Designing a minibinder against a LysR family regulator

A tryptophan near the start of the target's chain offers a binder its broad aromatic ring, alongside a helical surface of tyrosine, phenylalanine and leucine side chains. The target is a LysR family transcriptional regulator from Pseudomonadota, possibly just one domain of it. Every structure and outcome here is computed, and none is measured.

Target sequence: MNTSIPWEWYRTFLAVLQEGSLSGASRTLNITQPTAGRHIAGLENALGQALFTRSQTGLLATDAAAGAAGARRGDGQHRPGAGTHGG

Starting minibinder, 74 residues: SPLSPADRRARLRQRRMQRLRNLLVYALRNFKRGQDGPDAEERLEELLRMARRVMYKRFGNPPEEFAEFLAEVQ

Backbone model:
């Protein structure tokens, strides 16, 4: 069932993408980091999709929802914390 | 045959950027479908302003590509 997801949860999600971390987003939005984390977890649960990988909870979510499973049709597979840093 | 290291890095970055863009489109479409009421347009506009900053700051995308992104969110 589709229910109204709080707009603040979407706003927090975009702030995490913008700042690259929960701590950065919390500072930008002037909310506590635990509150920002609850917004992200709530949004993920409501959408039925992970938006950030656990290995990136304190970092940028560059491979978040689409990259959690790492469906690598032609470019390899997901490696949490492995491989080139910053690549 | 395997790509050069430089080519592999460029493809990984491109794939990462595409995935983040798809995530933004997915999230904003879900917001639009799930939001009703008098404030929905104003709230969407704020989220779109934030998305523009994400695309510029994180993706390095030219502002011209934002119009294409907006069309996908519709």
């Amino acid at each position: 069932m589709n229910t109204s997801i709080p707009w603040e949860w979407y706003r927090t999600f975009l702030a995490v993408l913008q700042e690259g971390s929960l701590s950065g987003a919390s500072r930008t939005l002037n909310i506590t980091q635990p509150t920002a984390g609850r917004h992200i977890a709530g949004l993920e649960n409501a959408l039925g999709q992970a938006l950030f990988t656990r290995s990136q909870t304190g970092l940028l979510a560059t491979d978040a929802a689409a990259g959690a499973a790492g469906a690598r049709r032609g470019d390899g597979q997901h490696r949490p914390g492995a491989g080139t840093h910053g690549g | 045959s395997p790509l050069s290291p430089a080519d592999r890095r460029a493809r990984l970055r491109q794939r990462r950027m595409q995935r983040l863009r798809n995530l933004l489109v997915y999230a904003l479409r879900n917001f639009k479908r799930g939001q009703d009421g008098p404030d929905a347009e104003e709230r969407l506009e704020e989220l779109l302003r934030m998305a523009r900053r994400v695309m510029y700051k994180r993706f390095g995308n030219p502002p011209e590509e934002f119009a294409e992104f907006l069309a996908e969110v519709q």

The binder meets the target mainly through its first two helices. Each step tests one or two replacements against the working design, meaning the best design so far.

With phenylalanine 66 to methionine, the predicted interaction with the target is preserved. Neither side chain makes steady target contact from this position in the binder's third helix, which probably explains the indifference. The working design keeps Phe66.

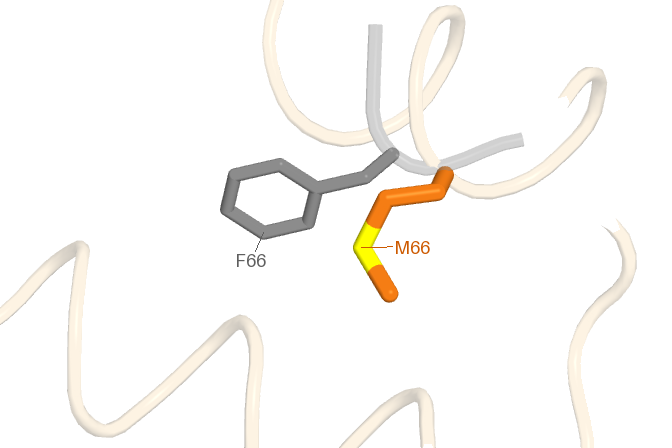
Phenylalanine 66 to methionine, with the old binder laid onto the new pose, the old side chain gray and the new orange; target residues, blue in close-ups, are too distant to appear. These views use one predicted model apiece and draw its polar contacts as dashes; the text counts only contacts that most of the models share.

Predicted binding with alanine 27 to valine improves. In the first helix, alanine touches the target's Phe13, while valine, in a shifted pose, reaches Tyr10 as well. Its extra methyl groups plausibly fill space beside the two rings. Val27 joins the working design.

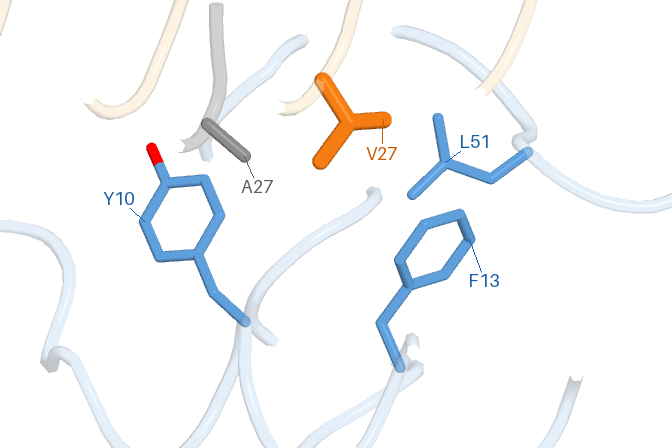
Alanine 27 to valine, with the target's Tyr10, Phe13 and Leu51.

The computed effect of phenylalanine 31 to valine on binding is unfavorable. This first-helix ring lies against the target's Trp7 and Tyr10, and valine retains only Tyr10. The pose shifts and contacts form elsewhere, including a salt bridge, but they apparently cannot make up for the lost aromatic surface. Phe31 stays.

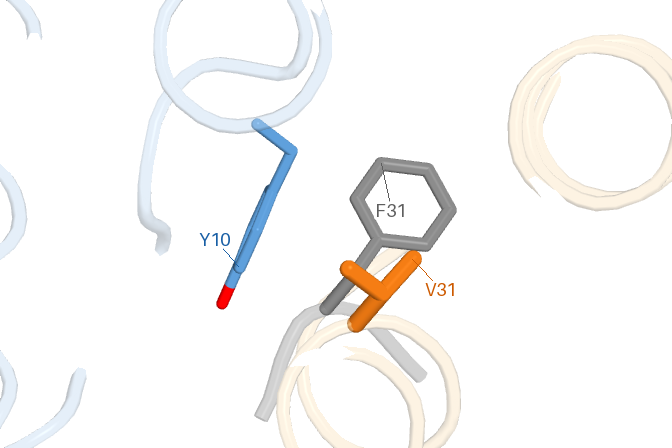
Phenylalanine 31 to valine beside the target's Tyr10, with the old binder laid onto the new pose.

When arginine 43 to leucine accompanies valine 54 to asparagine, both in the second helix, the modelled interaction is greatly weakened. Position 43 still touches the target's Trp7. Asn54 keeps valine's contacts with the target's Leu17 and Gln18, and adds a hydrogen bond to its Leu14 backbone. Burying a polar amide among leucines may cost more than that bond repays, but neither replacement is tested alone. Both are dropped.

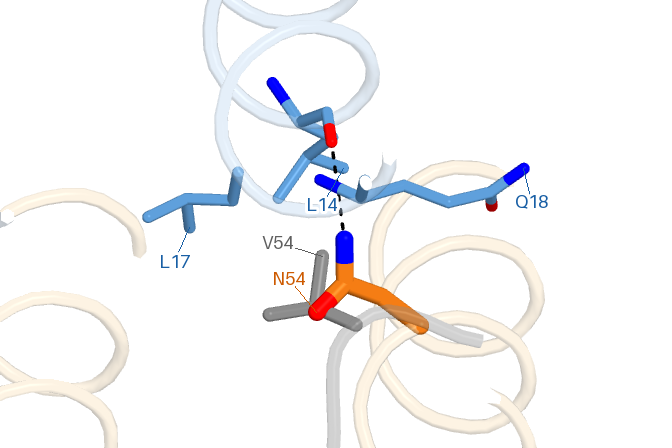
Valine 54 to asparagine, with the target's Leu14, Leu17 and Gln18.

Binding with asparagine 30 to histidine is predicted to hold. Both side chains reach from the first helix to the target's Leu47, and histidine, as the pose shifts, also hydrogen-bonds to its Tyr10. Such a bond may merely replace one to water. Asn30 remains.

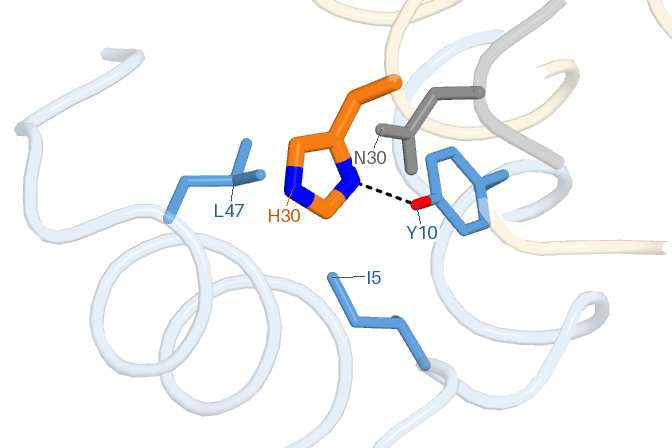
Asparagine 30 to histidine, with the target's Ile5, Tyr10 and Leu47.

Methionine 50 to tyrosine has an unfavorable predicted effect on binding. From the second helix, methionine rests against the target's Arg11, Leu14 and Ala15. Tyrosine keeps these and both touches and hydrogen-bonds to the target's Gln18, so contacts alone do not explain the loss. The pose shifts, perhaps because a rigid ring fits less readily than a flexible chain. Met50 is retained.

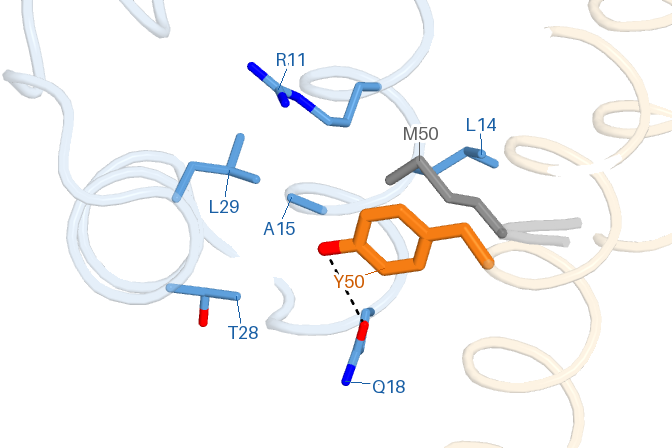
Methionine 50 to tyrosine, with target residues including Arg11, Leu14, Ala15 and Gln18.

In the leucine 28 to glycine variant, the computed interaction is much weaker. Leucine only grazes the target's Leu14, and glycine, in a shifted pose, has no steady contact. So small a contact hardly accounts for the drop. More likely, flexible glycine destabilizes the first helix or removes support within the binder. Leu28 stays.

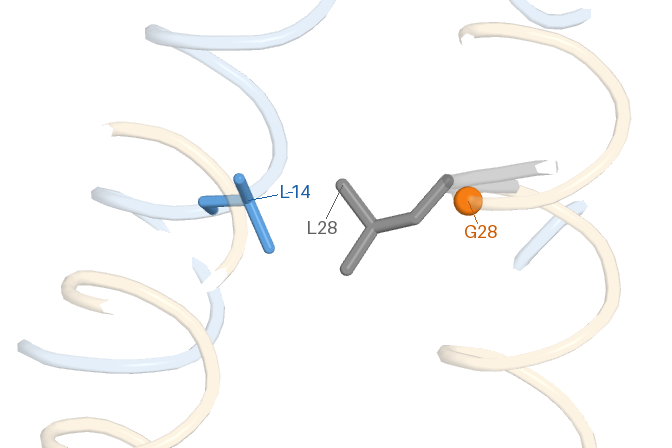
Leucine 28 to glycine, with the target's Leu14.

With valine 27 to alanine and lysine 57 to glutamate together, expected binding worsens. The pose shifts, and despite gains elsewhere, binder positions 27 and 23 both lose the target's Phe13. In the second helix, Lys57's salt bridge to the target's Glu19 gives way to a glutamate that only brushes its Gln18. Undoing the earlier valine gain probably contributes, while the cost of reversing the charge is not isolated. Neither replacement is kept.

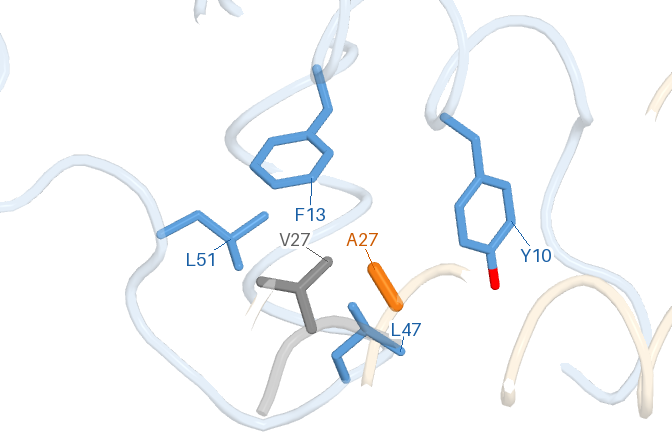
Valine 27 to alanine, with the target's Tyr10, Phe13, Leu47 and Leu51.

The predicted effect of alanine 51 to tryptophan is strongly unfavorable. Either residue at this second-helix position makes only glancing contact with the target's Leu14, and the binder's Glu46 even gains a salt bridge to the target's Arg11. The contacts leave the result unexplained, though the bulky ring may crowd the binder's own helices. Ala51 remains.

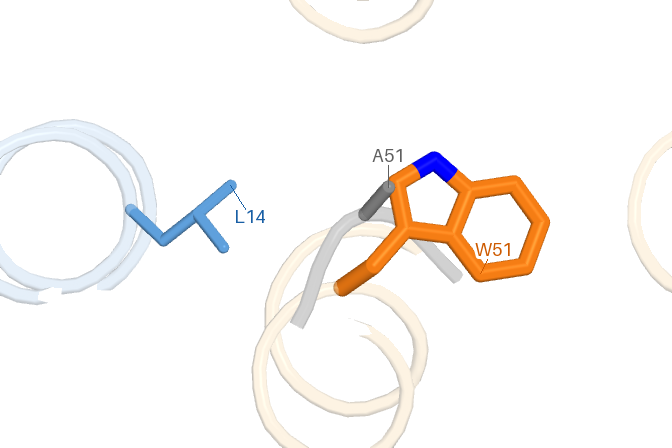
Alanine 51 to tryptophan, with the target's Leu14.

Changing leucine 12 to lysine preserves the modelled interaction. Although the pose shifts, this first-helix position has no steady target contact before or after, so the new charge can presumably stay in water. The working design keeps Leu12.

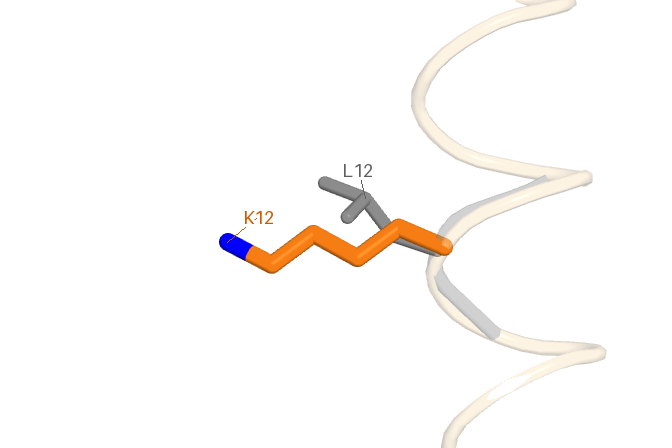
Leucine 12 to lysine, with the old binder laid onto the new pose and no target residue near enough to draw.

Predicted binding with leucine 20 to alanine and glutamine 35 to histidine improves. In the first helix, alanine still touches the target's Leu17. In the binder's loop, histidine keeps glutamine's hydrogen bond to the target's Ile5 backbone and adds packing against its Ser4 and Tyr10.

The pose also shifts. The binder's Arg19 forms a salt bridge with the target's Asp63, and binder residues Arg16 and Leu23 reach target residues Leu60 and Ala61, respectively, while the binder's Leu47 loses the target's Leu14. The ring may supply useful surface, or the smaller alanine may let the helix settle differently, but the credit cannot be divided. Both replacements enter the working design.

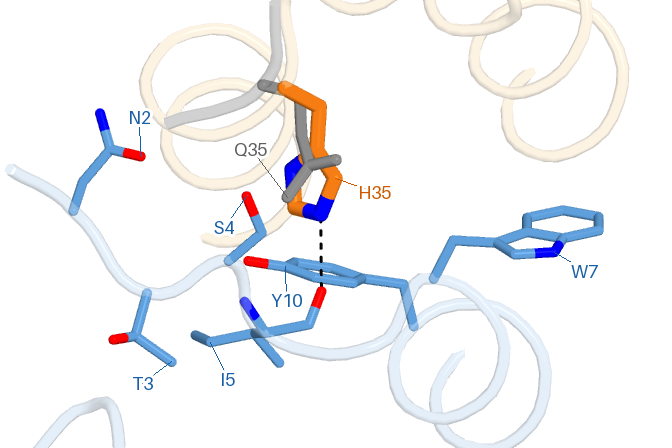
Glutamine 35 to histidine, with target residues including Ser4, Ile5, Trp7 and Tyr10.

Arginine 43 to glutamine has essentially no computed effect on binding. Both side chains lie against the target's Trp7, suggesting that this contact needs no positive charge. Arg43 stays.

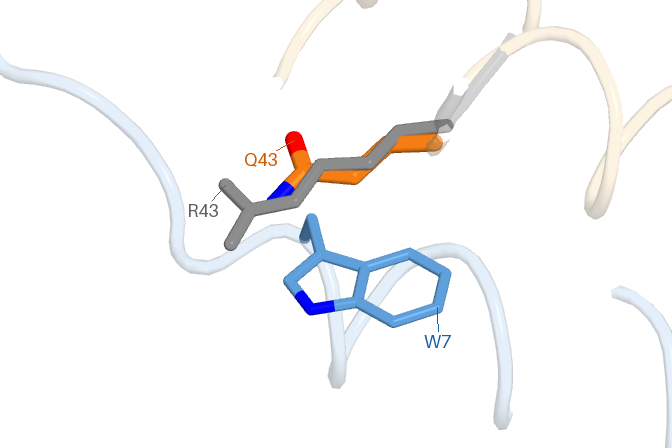
Arginine 43 to glutamine, with the target's Trp7.

In the variant pairing arginine 16 to aspartate with arginine 19 to glutamate, the predicted interaction is weakened. Position 16 trades packing against the target's Leu60 for faint contact with its Gln56 and Thr57, and position 19 loses the salt bridge to its Asp63. Farther along the first helix, Leu23 and Tyr26 lose contacts with target alanines. Acidic side chains near an aspartate plausibly repel this stretch of helix. Both arginines are retained.

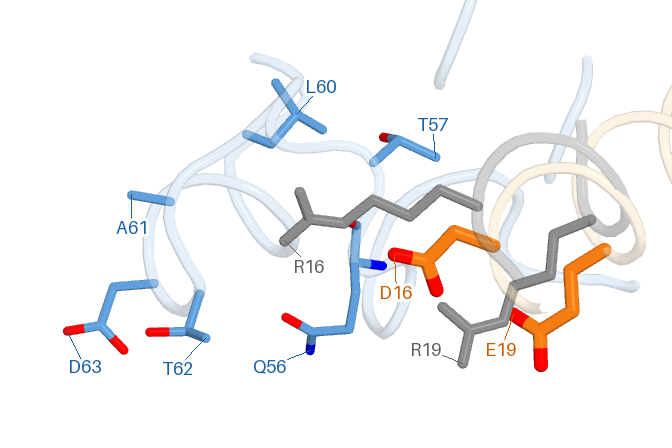
Arginine 16 to aspartate and arginine 19 to glutamate, with target residues including Gln56, Thr57, Leu60 and Asp63.

Binding with arginine 19 to glutamate and arginine 43 to glutamate is expected to worsen. Position 19 again loses the target's Asp63, whereas Glu43 stays against the target's Trp7 and adds a backbone-mediated hydrogen bond with it. Contacts gained elsewhere do not compensate. The missing salt bridge, shared with the previous step, is the likeliest cause, although Glu19 is not tested alone in the binder. Neither replacement is carried forward.

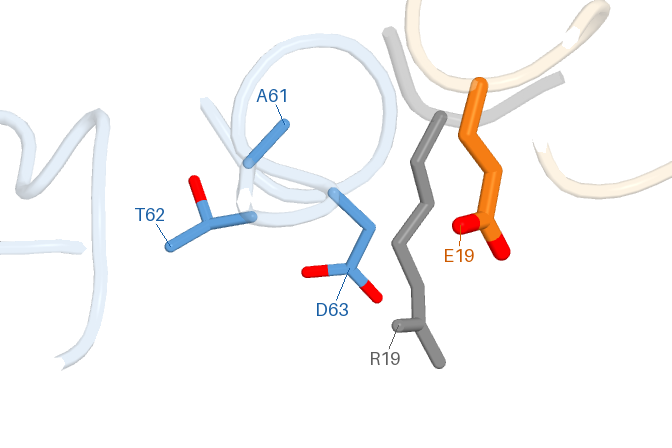
Arginine 19 to glutamate, with the target's Ala61, Thr62 and Asp63.

The modelled effect of leucine 24 to isoleucine on binding is neutral. Both isomers reach from the first helix to the target's Leu14 and Leu17, so this hydrophobic patch seems to accept either shape. Leu24 remains.

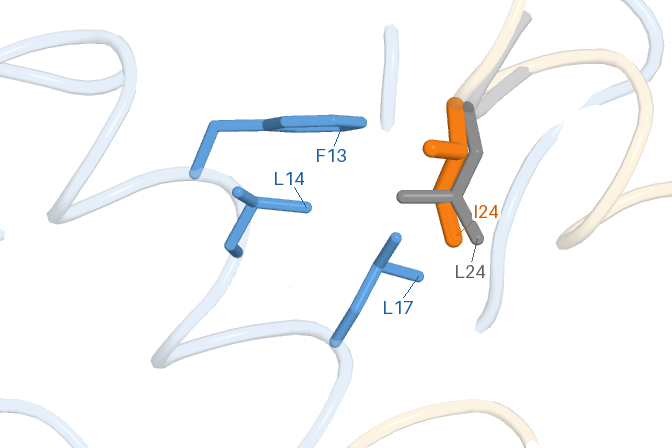
Leucine 24 to isoleucine, with the target's Phe13, Leu14 and Leu17.

With valine 27 to proline, the predicted interaction is greatly weakened. Proline still touches the target's Tyr10 and Phe13, but contacts rearrange elsewhere: some appear, while binder residues Arg16, Arg19 and Leu23 lose packing against target residues Leu60, Asp63 and Phe13, respectively. Proline lacks the backbone amide hydrogen that helps hold a helix together, so it probably distorts the first helix. Val27 stays.

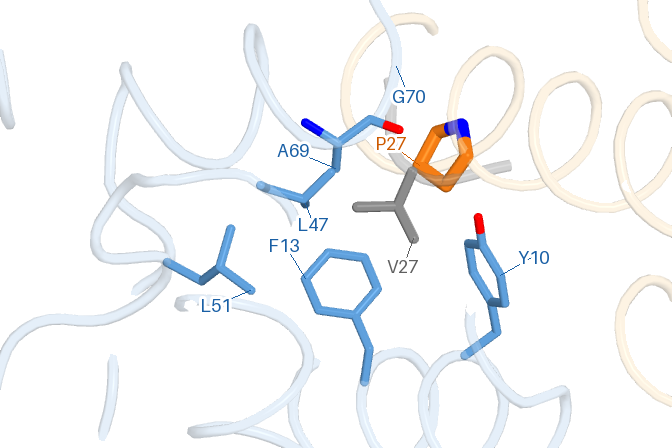
Valine 27 to proline, with target residues including Tyr10, Phe13, Leu47 and Leu51.

The best design overall carries leucine 20 to alanine, alanine 27 to valine and glutamine 35 to histidine. It is predicted to bind far better than the starting design, and its interface is modelled with confidence.

Final sequence: SPLSPADRRARLRQRRMQRARNLLVYVLRNFKRGHDGPDAEERLEELLRMARRVMYKRFGNPPEEFAEFLAEVQ

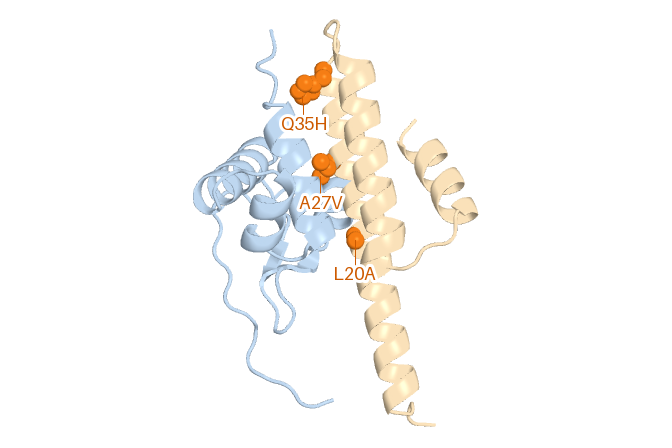
The whole final complex, with the target pale blue, the binder pale orange and the side chains that differ from the start as orange spheres.

The predictions favor a largely hydrophobic face over the target's Trp7, Tyr10, Phe13, Leu14 and Leu17. On the binder, that means valine at 27, an aromatic ring at 31, leucine or isoleucine at 24 and flexible methionine at 50, supported by Leu23, Leu47 and Val54. On the evidence of paired replacements, they also favor alanine at 20 together with histidine at 35, and a positive side chain at 19 facing the target's Asp63. Binder positions 12, 30, 43 and 66 tolerate the single replacements tried.

The predictions argue against proline at 27, glycine at 28, a smaller side chain at 31 and large rings at 50 or 51. With less certainty, they also disfavor a polar residue at 54 and acidic residues near the target's Asp63 or Glu19. Above all, they appear to favor intact helices and well-fitted side chains over simply adding hydrogen bonds.